# Mutational analysis of a minibinder against a GRAM domain-containing protein

The target is a GRAM domain-containing protein from Bacillaceae.

Target sequence: MKETAVYDGLANVFKGKEAVGGKLYLTNDALIHKAHAANVQKEDVVIPLSEITGVTPKKSFMVLPNRLVVHTKDGQDFVFVVYKRDVWMEKLTNKLVVS

Starting binder sequence: QNDEDFSEDVYEWIAQYYKAMVKYIRKKGGFDSKEARKLIRKARKIFRAFERAFYNGDREALLLADQQFAQLELEVEAAVAKNQ

Backbone model:
């Protein structure tokens, strides 16, 4: 059973040369991306908050504040394209500071 | 207003995404102009599909169009990188 998310929204995650549409969920313990059922790639991305080393805002097309970049301890980056990117930044930053 | 995920505010955000993409392709027109026109045609086609889906309340088409914009962003970045 997955813990109830404290914040969620539509998000695309970049996986290599593909953009995978789905929903991004912030729980008390993890950031979770669930791909839309229609996607060929249906694997969830589960990032425990304890594995996150930082969150970096990035822009699409040099102007739009659409990208949320999540850095992990293994050096892996996860790039999400999200609506209200700065709200995501605030929610994540607050969880990472408190925990 | 068809669902919480695709409000009028989200529609406007996607419209800005589309407009910024087209402007970026034109500004970076240092790559093949035929390729730029092809990418702009793709962007326009996706946005028109999004518009129809929004007015018809077609959630599956809305989700597809949103994903297709993100996919096209990757294609545009690859095209720009190839020409630099």
């Amino acid at each position: 059973m997955k813990e109830t998310a404290v914040y969620d929204g539509l998000a695309n995650v970049f996986k290599g040369k593909e953009a995978v549409g789905g929903k991004l969920y912030l729980t008390n313990d993890a950031l979770i991306h669930k791909a839309h059922a229609a996607n060929v790639q249906k694997e969830d991305v589960v990032i425990p908050l304890s594995e996150i080393t930082g969150v970096t805002p990035k822009k699409s097309f040099m102007v739009l504040p659409n990208r949320l970049v999540v850095h992990t301890k293994d050096g892996q980056d996860f790039v999400f394209v999200v609506y209200k990117r700065d709200v995501w930044m605030e929610k994540l930053t607050n969880k990472l500071v408190v925990s | 207003q068809n669902d919480e995920d695709f409000s009028e505010d989200v529609y406007e955000w996607i419209a800005q995404y589309y407009k910024a993409m087209v402007k970026y392709i034109r500004k970076k027109g240092g790559f093949d102009s035929k390729e730029a026109r092809k990418l702009i045609r793709k962007a326009r086609k996706i946005f028109r599909a999004f518009e129809r889906a929004f007015y018809n309340g077609d959630r599956e088409a809305l989700l597809l169009a949103d994903q297709q914009f993100a996919q096209l962003e990757l294609e545009v970045e690859a095209a720009v990188a190839k020409n630099q």

Every structure and binding outcome described here comes from computation, and none from measurement.

## 1. Y17L

The Y17L variant is predicted to associate with the target less readily than the starting design. In the binder's first helix, Tyr17 lies against target Phe61, Leu64 and Val81. Leucine no longer reaches Val81, and binder Trp13 loses its hydrogen bond to target Asn66. This hydrophobic patch probably needs the longer, broader ring. The starting design remains the current lead.

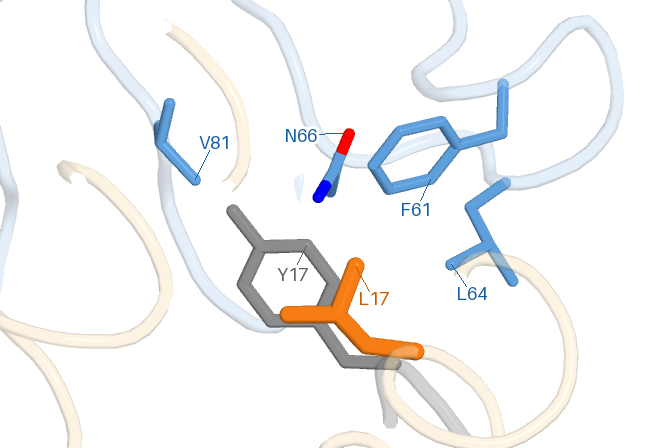
Y17L beside target Phe61, Leu64, Asn66 and Val81, with the old side chain gray, the new one orange and target residues blue. Throughout, dashed lines are the polar contacts of just the one model drawn; the text follows the consensus of the predictions, so the two can differ.

## 2. W13F+D66E

In silico, the affinity of W13F+D66E declines relative to the current lead. Binder Trp13 rests on target Asn66, Val82 and Tyr83 and hydrogen-bonds to Asn66. Phenylalanine, smaller and lacking the indole NH, gives up that bond and the Val82 contact. In the third helix, lengthening binder Asp66 to glutamate removes a hydrogen bond to target Asn12. Either loss could matter, and neither mutation is kept.

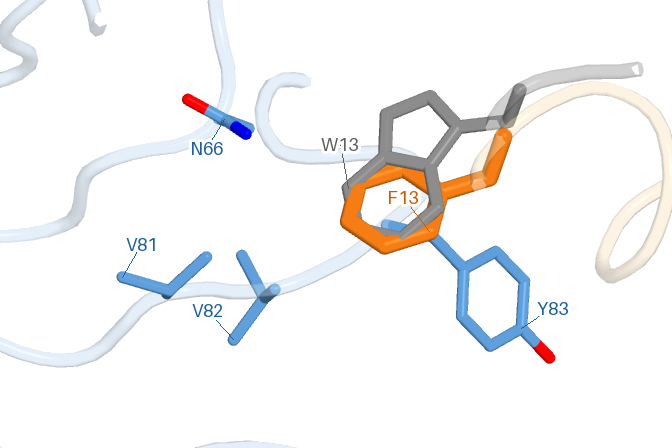
W13F with target Asn66, Val81, Val82 and Tyr83.

## 3. R59Y+D66N

With R59Y+D66N, the complex is expected to form more readily. Binder Arg59, in the third helix, has no stable target contact, and tyrosine only grazes target Leu10 and Lys23. The neutral binder Asn66 still hydrogen-bonds to target Asn12, now through a backbone interaction. Binder Val10 also meets target Leu10, and binder Gln67 shifts its backbone partner from target Gly21 to Ala19. These modest rearrangements do not reveal which mutation helps. The pair becomes the current lead.

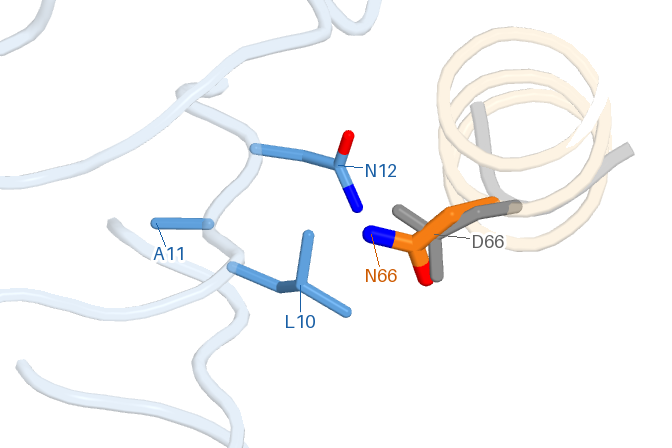
D66N with target Leu10, Ala11 and Asn12.

## 4. Y24V

Placing Y24V in the current lead leaves predicted binding about where it was. Binder Tyr24, in the first helix, touches Phe61 and Met62 of a hydrophobic target loop. Valine retains only Phe61, which suggests that the reach to Met62 contributes little. The mutation is not carried forward.

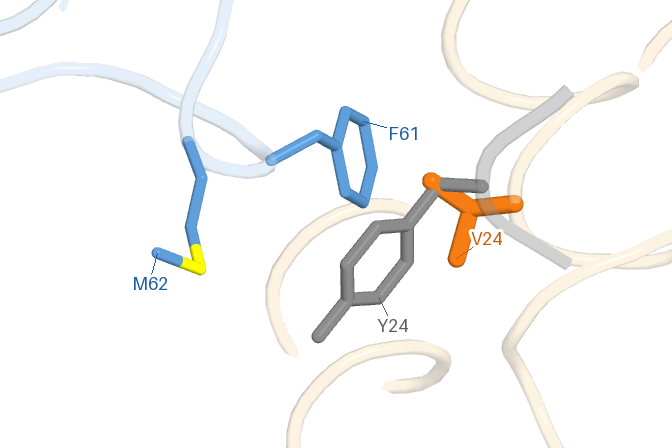
Y24V with target Phe61 and Met62.

## 5. W13M+Y17L

The W13M+Y17L variant is modelled to associate far less readily than the current lead. Binder Met13 keeps target Tyr83 but leaves Asn66 and Val82, while binder Leu17 again falls short of target Val81. Removing both rings plausibly leaves too little bulk against this surface. The drop exceeds that of Y17L alone, although that mutation was tested in the starting design. Both mutations are discarded.

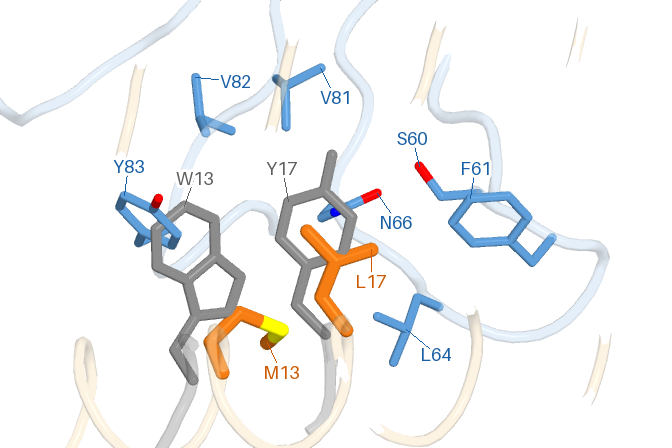
W13M+Y17L with target Phe61, Leu64, Asn66, Val81, Val82 and Tyr83.

## 6. D9E+W13E

The computed affinity of D9E+W13E is roughly on par with the current lead. Binder Glu13 loses tryptophan's contacts with target Asn66 and Val82, but stays against Tyr83 and hydrogen-bonds to the Lys84 backbone. Binder Asp9, which only brushes target Tyr83, becomes a glutamate lying against Lys84. Acidic side chains suit the surroundings of a lysine and may offset the missing ring, so Trp13 is not indispensable. The current lead stands.

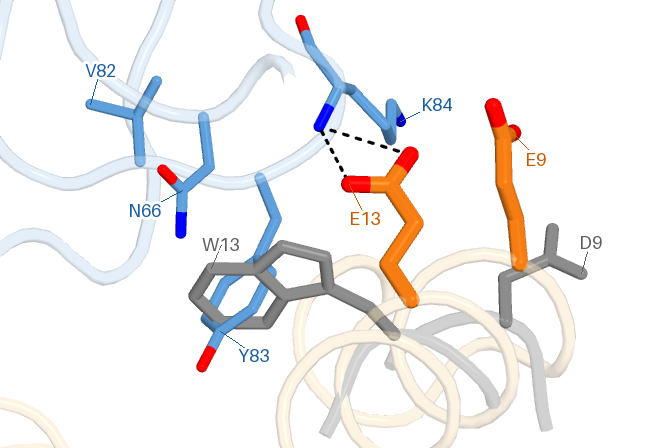
D9E+W13E with target Asn66, Val82, Tyr83 and Lys84.

## 7. D5I+D9W

After D5I+D9W, the complex is predicted to form much less readily. In the binder's N-terminal loop, Asp5 touches target Leu10 and forms a salt bridge with Lys23; isoleucine preserves only the Leu10 contact. Binder Trp9 settles against target Tyr83. Losing two negative charges near target lysines may outweigh the added hydrophobic contact, but the effects cannot be separated. Neither mutation is retained.

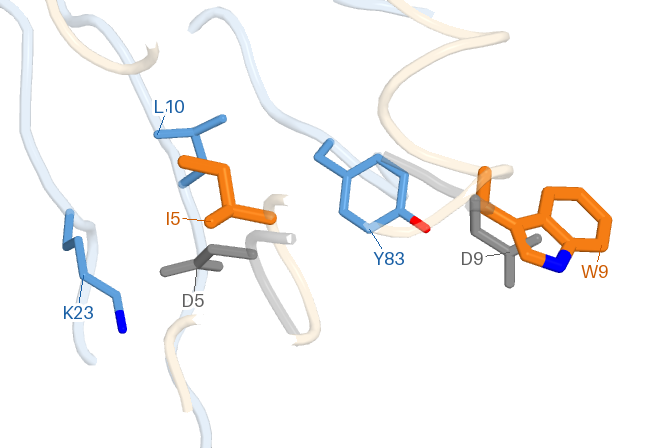
D5I+D9W with target Leu10, Lys23 and Tyr83.

## 8. Y59E

Y59E leaves modelled binding essentially unchanged. Binder Tyr59 is only in marginal contact with target Leu10 and Lys23, and glutamate stays near Lys23 without forming a salt bridge. The ring therefore seems unnecessary, and the gain in step 3 may owe more to D66N or to the removal of arginine. The current lead keeps Tyr59.

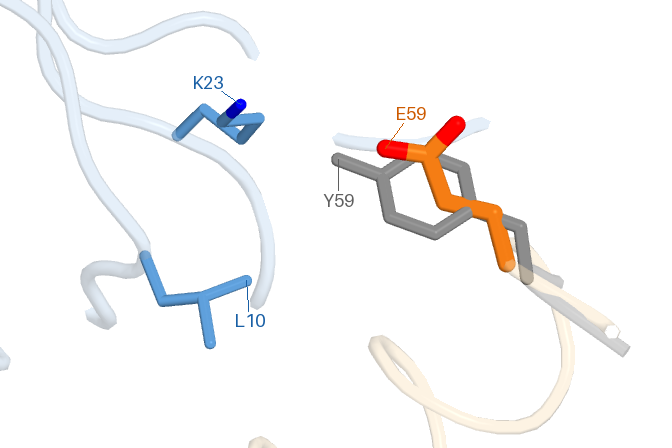
Y59E with target Leu10 and Lys23.

## 9. W13F+E60D

The W13F+E60D variant is expected to associate less readily than the current lead. Binder Phe13 picks up target Leu64 but again loses Val82 and the hydrogen bond to Asn66. In the third helix, binder Asp60 still touches and hydrogen-bonds to target His36, much as Glu60 does. W13F is shared with step 2 and is the likelier cause, though it is never tested alone. The pair is dropped.

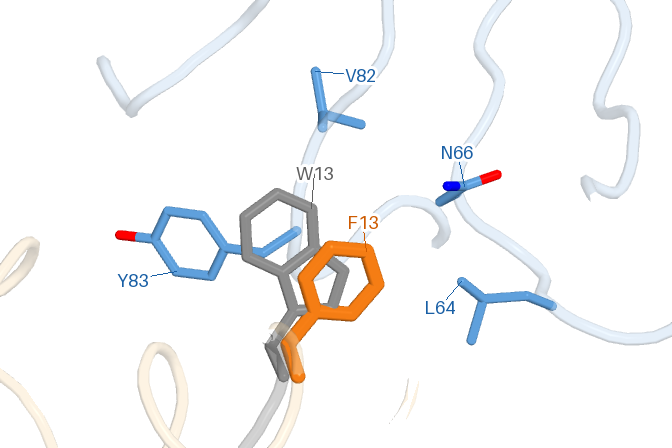
W13F with target Leu64, Asn66, Val82 and Tyr83.

## 10. N66D+E73K

In silico, affinity falls sharply with N66D+E73K, and the variant cannot be placed reliably on the target. In the current lead, binder Glu73 hydrogen-bonds to target Ser60, lies against Phe61 and forms a salt bridge with Arg67. Lysine would bring a positive charge up to that arginine. Since binder Asp66 is compatible with a bound pose in the starting design, this charge reversal is the more probable cause. Both mutations are discarded.

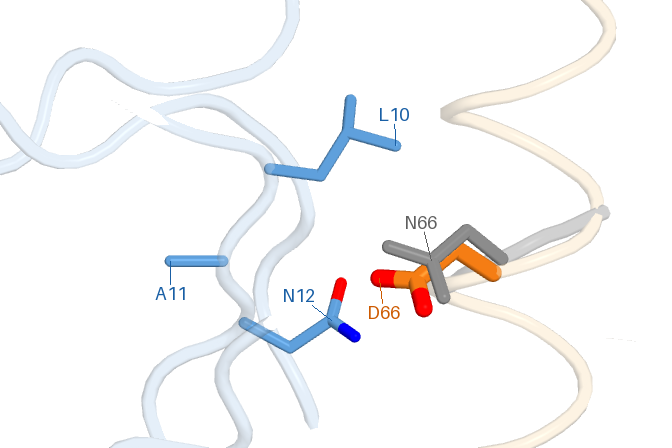
N66D, overlaid on the earlier design's pose, with target Leu10, Ala11 and Asn12.

## 11. L63W+A70G

With L63W+A70G, the complex is predicted to form about as readily as before. Binder Leu63 touches target His36, whereas tryptophan spreads across Leu10, Gly22, Lys23 and His36 and hydrogen-bonds to the histidine. Further along the third helix, glycine largely gives up the contact of binder Ala70 with target Asn12, and it tends to destabilize helices. A gain and a loss may cancel, or both may be small. The current lead is unchanged.

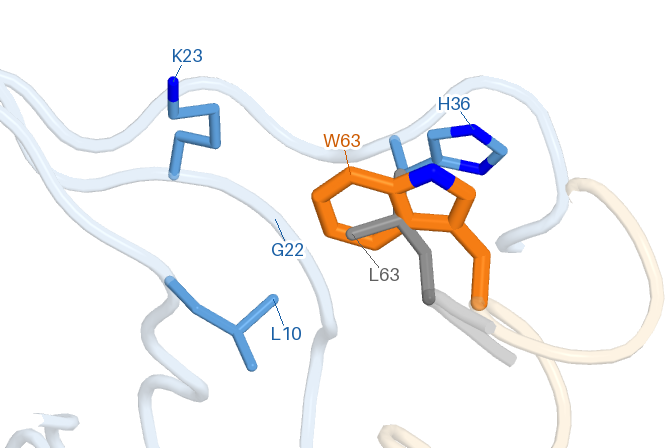
L63W with target Leu10, Gly22, Lys23 and His36.

## 12. K38R

Introducing K38R has no appreciable effect on predicted binding. The position lies in the binder's second helix, where neither lysine nor arginine makes a lasting target contact. The exchange also conserves charge, and it is not kept.

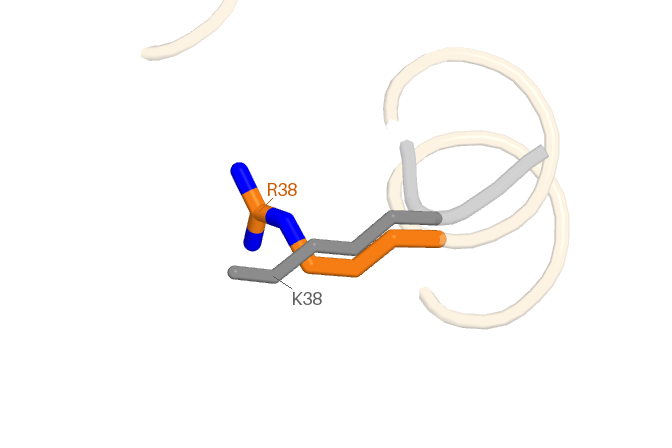
K38R, with no target residue close enough to be drawn.

## 13. E60D+L63S

The E60D+L63S variant is computed to associate less readily than the current lead. Binder Asp60 here loses the hydrogen bond and contact that Glu60 makes with target His36. Binder Ser63 hydrogen-bonds to that histidine but offers much less nonpolar surface than leucine. Shortening both side chains probably leaves this target loop less well covered, and the pair is set aside.

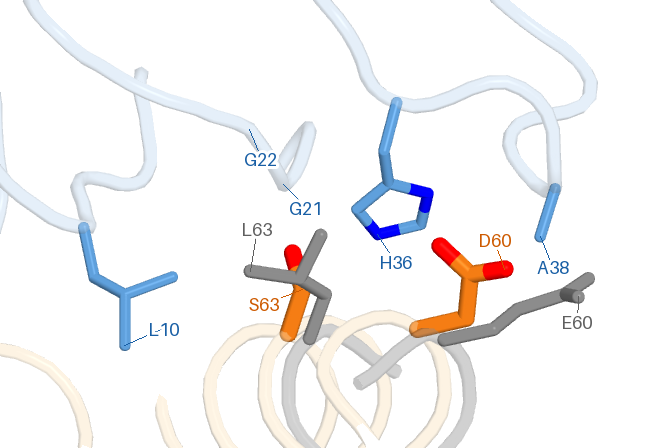
E60D+L63S with target Leu10, Gly21, Gly22, His36 and Ala38.

## 14. Q67K

The modelled affinity of Q67K improves over the current lead. Binder Gln67, in the third helix, touches target Gly21 and hydrogen-bonds to the Ala19 backbone. Lysine keeps both interactions and adds a salt bridge with target Glu18, a hydrogen bond to Asn39 and contact with Ala37. Its long chain and positive tip appear well matched to this site of small, polar and acidic residues. Elsewhere, binder Glu4 gains a hydrogen bond to target Tyr83. The variant becomes the current lead.

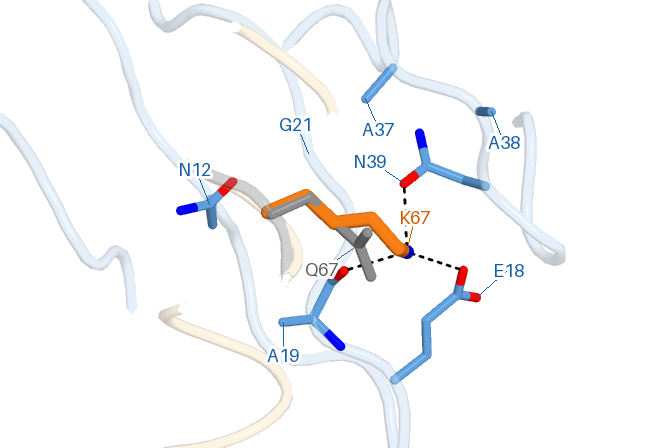
Q67K with target Asn12, Glu18, Ala19, Gly21, Ala37 and Asn39.

## 15. Q1N+L63E

After Q1N+L63E, the complex is expected to form less readily. The binder's first residue makes no persistent target contact in either form. Binder Leu63 now lies against target His36 and Ala37, and glutamate trades Ala37 for Leu10, placing a charge beside a nonpolar side chain. Binder Glu4 also loses its hydrogen bond to target Tyr83. L63E is the more plausible cause, and neither mutation is retained.

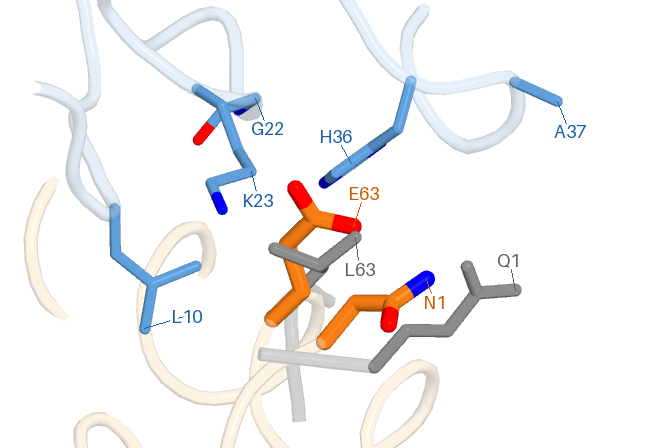
Q1N+L63E, with target Leu10, Gly22, Lys23, His36 and Ala37 near binder position 63.

## 16. Q16A

Q16A shifts predicted binding unfavorably. In the binder's first helix, both glutamine and alanine merely skim target Leu64, so the local contacts do not explain the result. Binder Glu4 loses its hydrogen bond to target Tyr83 and its salt bridge with Lys84, which may reflect an indirect effect. Gln16 is kept.

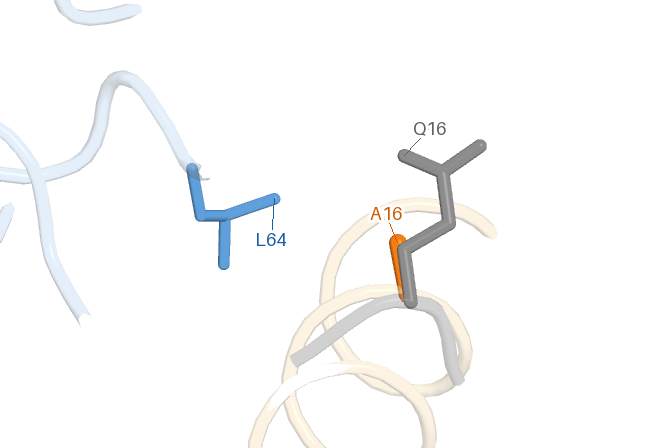
Q16A with target Leu64.

## The final design and what the target favors

The best design is the lead from step 14, carrying R59Y+D66N+Q67K. It is predicted to bind far better than the starting design, with a confidently modelled interface.

Final binder sequence: QNDEDFSEDVYEWIAQYYKAMVKYIRKKGGFDSKEARKLIRKARKIFRAFERAFYNGDYEALLLANKQFAQLELEVEAAVAKNQ

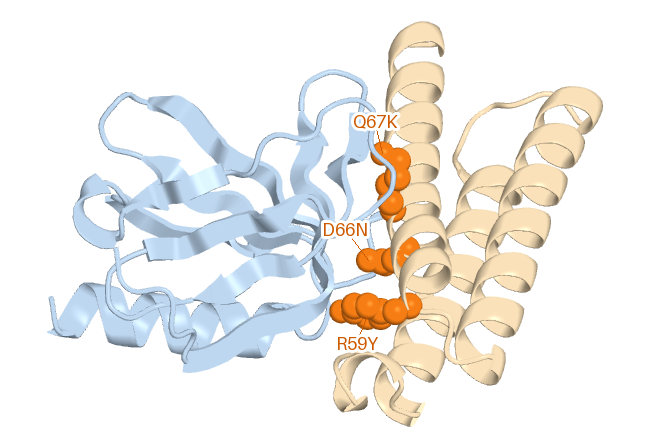
The whole final complex, with the target pale blue, the binder pale orange and side chains that differ from the start as orange spheres.

The predictions favor large aromatic side chains on the binder's first helix: Tyr17 against target Phe61, Leu64 and Val81, and Trp13 against target Asn66, Val82 and Tyr83. Leucine at position 17 fares worse, as do variants with phenylalanine or methionine at 13, although Glu13 is tolerated together with Glu9. Binder position 24 accepts a smaller hydrophobic residue, and position 16 prefers glutamine to alanine.

On the third helix, they favor complementary charges, with binder Lys67 facing target Glu18 and binder Glu73 facing target Arg67. Binder Asn66 suits target Asn12, though its contribution is never isolated. Beside target His36, variants with leucine or tryptophan at binder position 63 fare better than those with serine or glutamate. Binder positions 38 and 59 are indifferent to K38R and Y59E.

Finally, the predictions favor keeping the binder's N-terminal acids, Glu4 and Asp5, paired with target Lys84 and Lys23. The changes most worth avoiding, each inferred from a double mutation, are a positive charge at binder position 73, hydrophobic replacements for both Asp5 and Asp9, and the joint loss of the rings at positions 13 and 17.